A leucine in a loop near the C-terminus marks this site on 4-oxalocrotonate tautomerase from Pseudomonadota. The binder is a 119-residue nanobody. All structures here are computed, and each mutation's effect is inferred from the predicted interface rather than measured.

Target: MPATRIDTRRGWIGERRLAVIEAVQRALQQGLKIPDDDRCISLAEHDADAMIVPRGKGPAYSVIEIKLFSGRSTEAKRRLYAAMTDELSALGVPKHDIKIILVEIDPVNWGLRGLPASDIDLGFKIDV

Starting nanobody: ELQLVESGGGLVQAGGSLTVSCAASGDISSAFIMGWSRQAPGKERELVAEIKPGGKTNYADTVKGRFTISRDNAKNTLYLQMNSLKPEDTAMYYCAALDIIDDEPNIHWGQGTQVTVSG

This is the structural model for those sequences.
Amino acid sequence: MPATRIDTRRGWIGERRLAVIEAVQRALQQGLKIPDDDRCISLAEHDADAMIVPRGKGPAYSVIEIKLFSGRSTEAKRRLYAAMTDELSALGVPKHDIKIILVEIDPVNWGLRGLPASDIDLGFKIDV
Amino acid sequence: ELQLVESGGGLVQAGGSLTVSCAASGDISSAFIMGWSRQAPGKERELVAEIKPGGKTNYADTVKGRFTISRDNAKNTLYLQMNSLKPEDTAMYYCAALDIIDDEPNIHWGQGTQVTVSG
Repeated sequence: MPATRIDTRRGWIGERRLAVIEAVQRALQQGLKIPDDDRCISLAEHDADAMIVPRGKGPAYSVIEIKLFSGRSTEAKRRLYAAMTDELSALGVPKHDIKIILVEIDPVNWGLRGLPASDIDLGFKIDV
Repeated sequence: ELQLVESGGGLVQAGGSLTVSCAASGDISSAFIMGWSRQAPGKERELVAEIKPGGKTNYADTVKGRFTISRDNAKNTLYLQMNSLKPEDTAMYYCAALDIIDDEPNIHWGQGTQVTVSG
């Protein structure tokens, strides 16, 4: 169940906002093996005076911050990074313009239905 | 769709040991919780052991100290090592995987493997 924020500079996406979101979703599915209906992605486009593009980066510079439960393997993370760069490259974002940050969250720090996710266990049963 | 198939059940004498296994068709590292439940004839299904995120394990009081749950992500397999078995451990043992989609927990169950403890 990842929650993802995409931060990028305004101007390069144009009318392709949903295509960018869908590309990030496909990368999450390939890397983390989440189902297609597990979707939590937001896109923020920043004016030129509200986001610095680092030296050596282009106008499509993007920071993708992915909050996820801790415990994913190094292999899953490698798969995710590769898939993200491949999917966004197909939209014209150079690999060197893509920064990916994972924020691993312990279940106690993840609120679900007003309760910590750490309260969930396999004793969670079908109601009778 | 994650599919779970248990194996390794059978007949064992009281005081003996047995390992049951659960092979997954999907990547078991994608599950939020993996675990084992059991159901004896005429009784409700009960949680036996689980592995939570970060590798935290929980055990039912009735098996604590005797059973060990483990996961091998490279083999895509969950294990339950059962030691010092008692006749009251006789049950159908089910593998379970729980994922969370849109804040909704979903449990996937295997078909079960029978463990019978005689004596």

Numbering runs sequentially along each chain, without an antibody scheme. The leucine is target L122, and binder I33, L47, A96 and L98 gather around it. Binder F32 and I100 lie against target F69, while CDR3 also reaches the target's acidic D37 and D38. Each variant is built from the reference, the best design so far, and compared with it.

## Variant 1: positions 30 and 35

Introducing S30→Y + G35→I is predicted to lower binding sharply. In the reference, binder S30 grazes target L32, K33 and R72, and G35 just reaches target L122. Both replacements add bulk, so crowding is plausible, but the variant has no reliable pose to confirm it. Neither is kept.

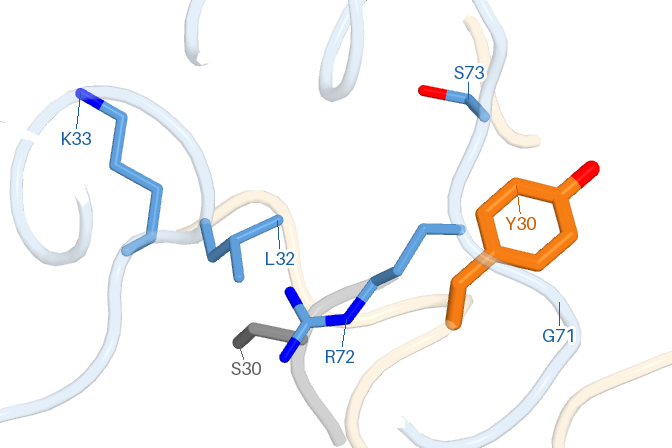
S30→Y laid onto the earlier pose near target K33 and R72, with the old side chain gray, the new one orange and the target blue. These views use one predicted model apiece and draw its polar contacts as dashes; only those that persist from model to model count as bonds in the text.

## Variant 2: all three CDRs

S29→N + E50→I + I100→L + D103→I, when placed in the reference, shifts predicted binding very unfavorably. Binder E50 hydrogen-bonds to the backbone of target L122, which an isoleucine side chain cannot do. Binder I100 and D103 both rest on target M1 and L112. The new pose is uncertain, so the cause stays open and the reference stands.

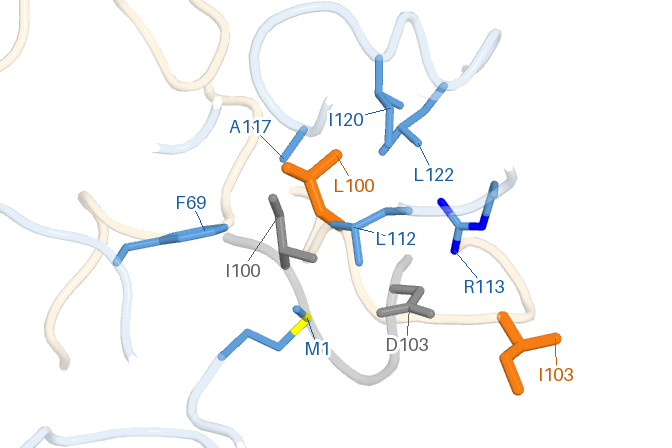
I100→L + D103→I near target M1, F69, L112 and R113.

## Variant 3: a charge reversal and a trim

log: mut=D27→K + I100→V vs the reference -> predicted binding worse. Binder D27 forms a salt bridge with target R79, which lysine would tend to repel. Valine offers less surface where I100 meets target M1, F69 and L112. Either could matter, but no dependable pose emerges, and both are dropped.

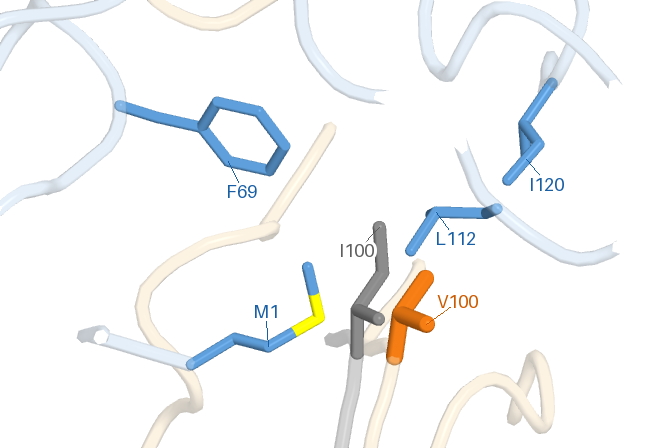
I100→V among target M1, F69, L112 and I120.

## Variant 4: CDR1 and CDR2

Adding M34→I + G35→W + E50→N + K52→Y should make binding much weaker. In the reference, binder E50 and K52 hydrogen-bond to the target backbone between S118 and L122. Those bonds may be disturbed, and tryptophan may not fit where glycine sits. The variant cannot be placed with confidence and is set aside.

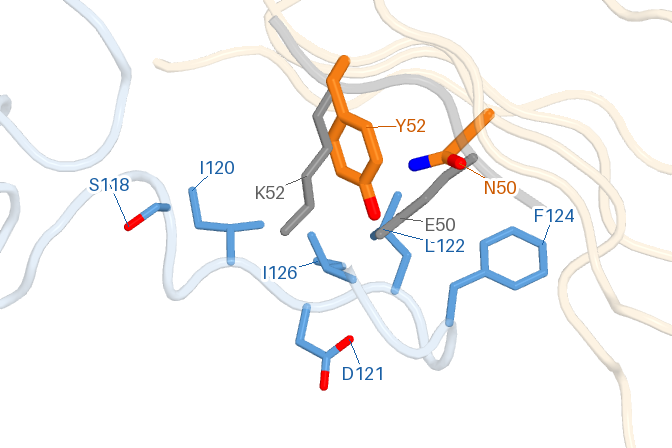
K52→Y + E50→N beside target S118, I120, D121 and L122.

## Variant 5: two CDR3 aspartates

In the model, D99→R + D102→N renders the binder stickier toward the target. Binder D99 has no steady partner, whereas R99 hydrogen-bonds to the backbone of target K33. Binder D102 sits close to the like-charged target D38. Neutral N102 instead bonds to the backbone of target D37 and R39, and through its own backbone to D38.

Relief of repulsion at this acidic patch is a reasonable inference, though neither mutation is isolated. Binder I101 loses its packing on target D37. Both mutations enter the reference.

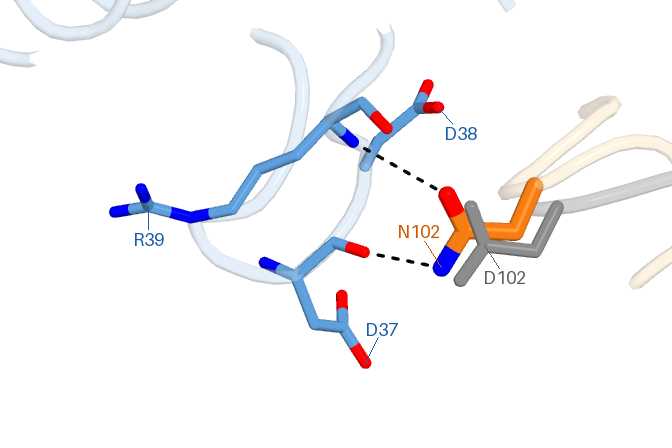
D102→N beside target D37, D38 and R39.

## Variant 6: position 27 and CDR3

Introducing D27→E + I101→H + D103→V + P105→Q is expected to lower binding greatly. Binder I101 covers target P35 and D38, D103 meets target L112, and P105 lies on target F124. Polar replacements at 101 and 105 may spoil that packing, while glutamate lengthens the side chain paired with target R79. No trustworthy pose distinguishes these possibilities, and none is kept.

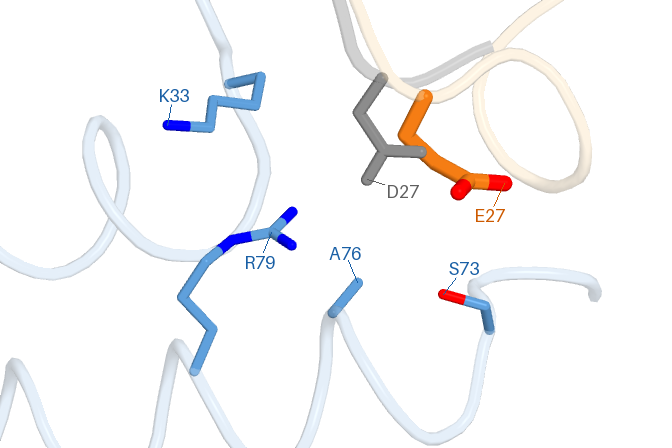
D27→E laid onto the earlier pose, with target K33, S73, A76 and R79.

## Variant 7: CDR1 and the CDR2 turn

A31→Y + M34→V + P53→L + G54→D, when placed in the reference, shifts predicted binding favorably. Binder P53 touches target P107, whereas L53 settles against target G71 and R72. Binder Y31 finds no steady partner, and V34 and D54 only skim the target, so leucine is the likeliest contributor, though unproven.

Binder R99 trades its bond to target K33 for packing on P35, and I101 regains target D37. Binder D27 loses its salt bridge, which therefore looks dispensable. All four mutations carry forward.

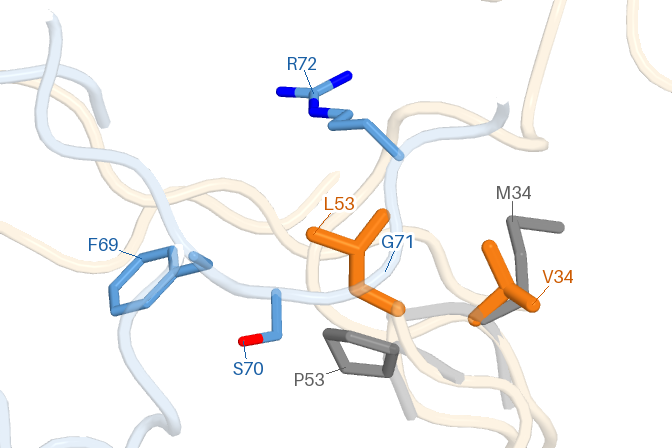
P53→L + M34→V with target F69, S70, G71 and R72, the old binder laid onto the new pose.

## Variant 8: CDR1 and CDR3

log: mut=S30→E + F32→H + R99→Y + I100→V vs the reference -> predicted binding worse. Binder E30 gains salt bridges to target R72 and R79, and Y99 lies on target I34 and P35. However, H32 gives up target P107, A117 and I120, and V100 exchanges target F69, L112 and I120 for M1. Lost hydrophobic packing seems to outweigh the new charge pairs. The reference stays.

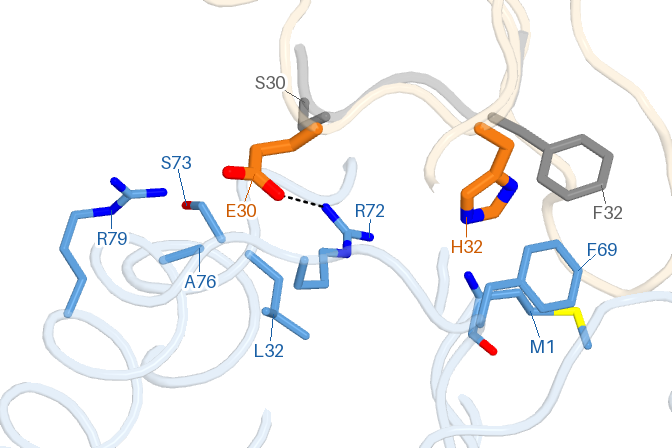
F32→H + S30→E near target M1, F69, R72 and R79.

## Variant 9: positions 53 and 105

Adding L53→W + P105→H should make binding far weaker. Binder W53 lies on target P107 and S118 instead of G71 and R72, perhaps because the indole cannot fit leucine's place. Binder H105 loses proline's contact with target F124 and finds no steady substitute. Both are discarded.

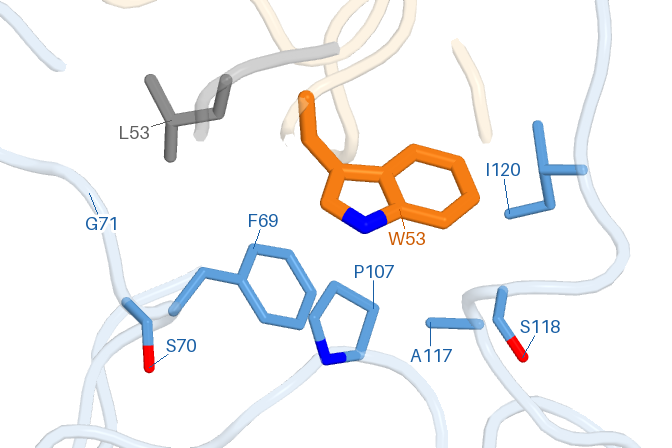
L53→W with target G71, P107 and S118.

## Variant 10: positions 29 and 58

As modelled, S29→G + N58→K leaves the binder about as sticky as before. Binder position 29 has no steady contact either way. K58 turns a glancing approach to target D121 into a salt bridge, and R99 recovers its bond to target K33. The cost of desolvating the charges may cancel the gain. The reference is unchanged.

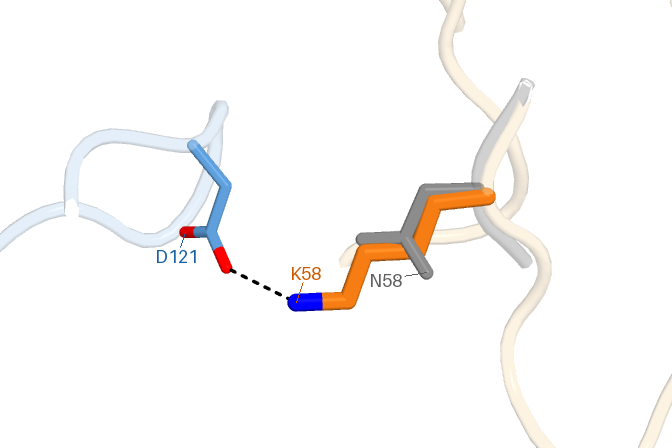
N58→K beside target D121.

## Variant 11: positions 53 and 101

Introducing L53→V + I101→Q is predicted to lower binding. The shorter V53 touches target F69 instead of G71 and R72. Binder Q101 gains a hydrogen bond to target D37 but leaves D38, and binder N102 loses its bonds to target D38 and R39. The new polar contact apparently fails to repay the lost packing, and neither mutation stays.

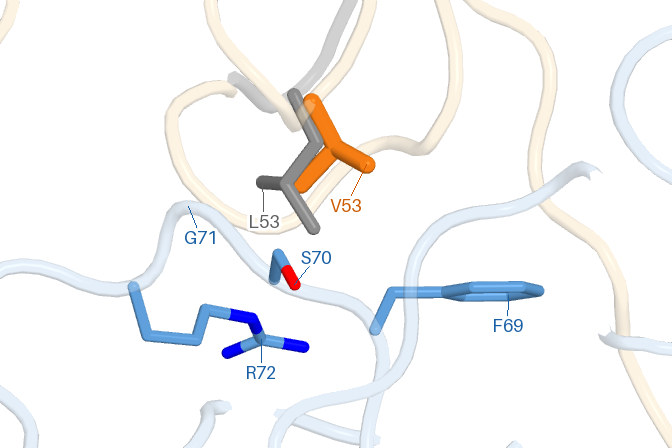
L53→V beside target F69, S70, G71 and R72.

## Variant 12: position 104

E104→Y, when placed in the reference, shifts computed binding favorably. The salt bridge from binder E104 to target R113 gives way to tyrosine packing on the same arginine. An aromatic ring can lie along arginine's flat guanidinium group, which may explain the preference.

Binder R99 regains the backbone of target K33, while K52 loses its bond to target I120 and N102 its bonds to target D38 and R39. This mutation stands alone, so it earns the credit and joins the reference.

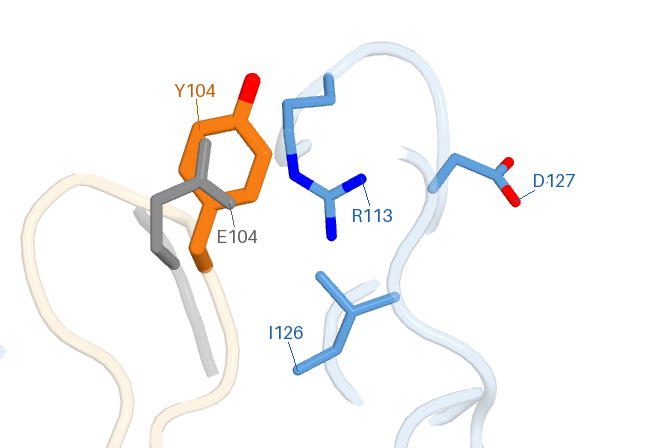
E104→Y with target R113, I126 and D127.

## Variant 13: four nonpolar positions

log: mut=I33→M + V34→E + L53→I + P105→A vs the reference -> predicted binding far worse. Binder M33 keeps target D121 but loses I120 and L122. I53 lets go of target R72, and A105 scarcely reaches the target, where proline covers F124 and I126. Binder F32 also slips off target P107 and I120. New CDR1 contacts with target K33 and R72 seem unable to offset the thinner packing. The reference holds.

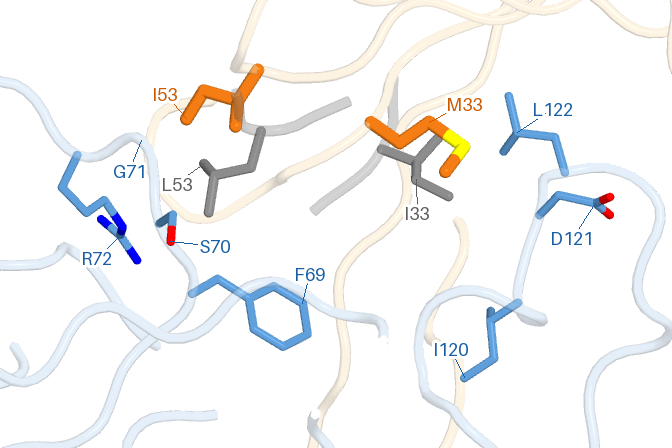
I33→M + L53→I with target G71, R72, I120, D121 and L122.

## Variant 14: position 99

Adding R99→Y should make binding little different. Tyrosine keeps the packing on target P35 but lacks the bond to the K33 backbone, while binder S30 now leans on that lysine. A positive charge at position 99 thus appears unnecessary. The reference retains R99.

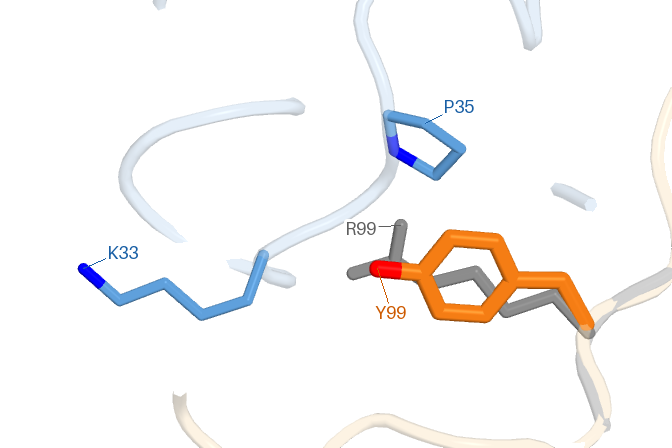
R99→Y beside target K33 and P35.

## Variant 15: polar and charged replacements

In the prediction, V34→T + N58→K + R99→Q + Y104→E renders the binder less sticky. Binder K58 and E104 form salt bridges with target D121 and R113, respectively. Q99 keeps target P35 but loses K33, and D103 loses its backbone bond to target R113. Given variant 12, removing Y104 is the leading suspect. Nothing carries forward.

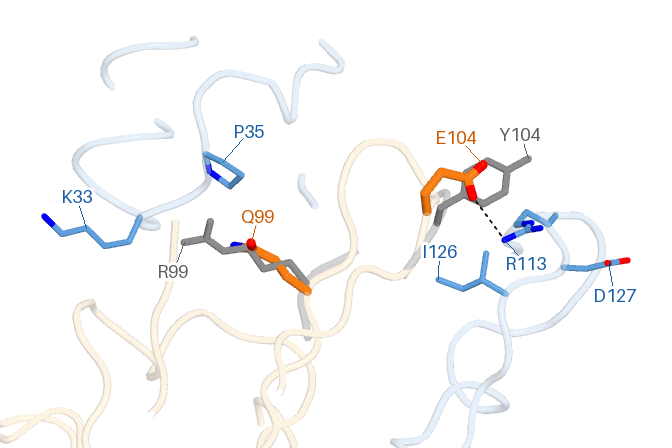
R99→Q + Y104→E with target K33, P35 and R113.

## Variant 16: redistributing nonpolar side chains

Introducing F32→T + D54→L + N102→L + D103→F is expected to lower binding steeply. Binder T32 retains target F69 but not P107 or I120, and F103 shifts its packing from target L112 to R113. L54 and L102 pick up target S70 and R39, respectively, while binder L53 loses target R72. Added nonpolar surface elsewhere probably cannot replace the F32 ring. The variant is dropped.

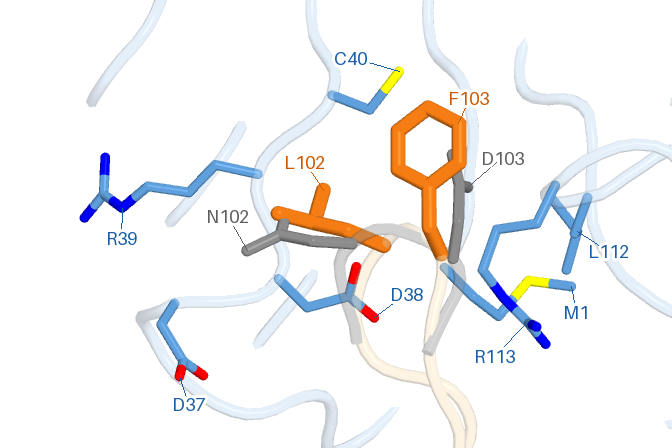
N102→L + D103→F near target D38, R39, L112 and R113.

## Variant 17: positions 30 and 96

S30→W + A96→V, when placed in the reference, shifts modelled binding unfavorably. Binder W30 rests on target K33, and V96 meets target L122 as alanine does. Binder K52 gains bonds to the backbone of target S118 and I120, but L53 comes away from target G71 and R72. Extra bulk may tilt the binder. Neither mutation is retained.

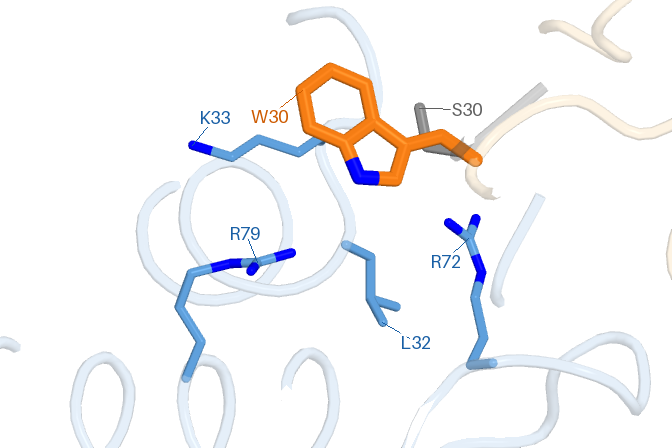
S30→W near target L32, K33, R72 and R79.

## Variant 18: hydrophobic exchanges

log: mut=F32→L + L53→V + A96→M + I101→L vs the reference -> predicted binding much worse. Binder L32 loses target F69, V53 moves from target G71 and R72 to P107, and L101 leaves target P35. M96 still meets target L122, but binder E50 loses its backbone partner there and I33 loses target I120. Shape appears to matter as well as hydrophobicity. The reference stays.

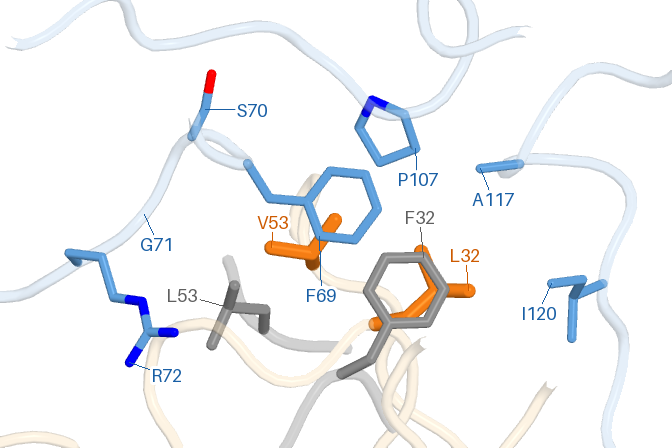
F32→L + L53→V with target F69, G71, R72, P107 and I120.

## What the target wants

The best design overall is variant 12, carrying A31→Y + M34→V + P53→L + G54→D + D99→R + D102→N + E104→Y. It is predicted to bind far better than the start, with a confidently modelled interface.

Final nanobody: ELQLVESGGGLVQAGGSLTVSCAASGDISSYFIVGWSRQAPGKERELVAEIKLDGKTNYADTVKGRFTISRDNAKNTLYLQMNSLKPEDTAMYYCAALRIINDYPNIHWGQGTQVTVSG

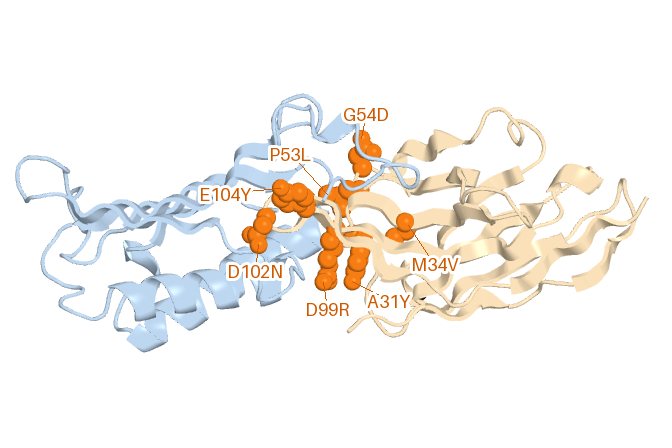
The final complex, with the target pale blue, the binder pale orange and side chains that differ from the start as orange spheres.

The predictions favor a closely fitted nonpolar center: binder I33, L47, A96 and L98 around target L122, with E50 bonding to its backbone, and binder F32 and I100 spanning target F69 and I120. Around that center, they favor leucine at 53 against target G71 and R72, isoleucine at 101 on target P35, and proline at 105 on target F124 and I126.

Tyrosine at 104, facing target R113, is the only gain traced to a single mutation. Arginine and tyrosine serve about equally at 99. The other preferences, including a neutral polar residue at 102 beside target D37 and D38, rest on grouped mutations or on contacts alone.

The predictions argue against bulk at binder 35 and 96, smaller side chains at 32 and 100, and trading fitted packing for extra salt bridges.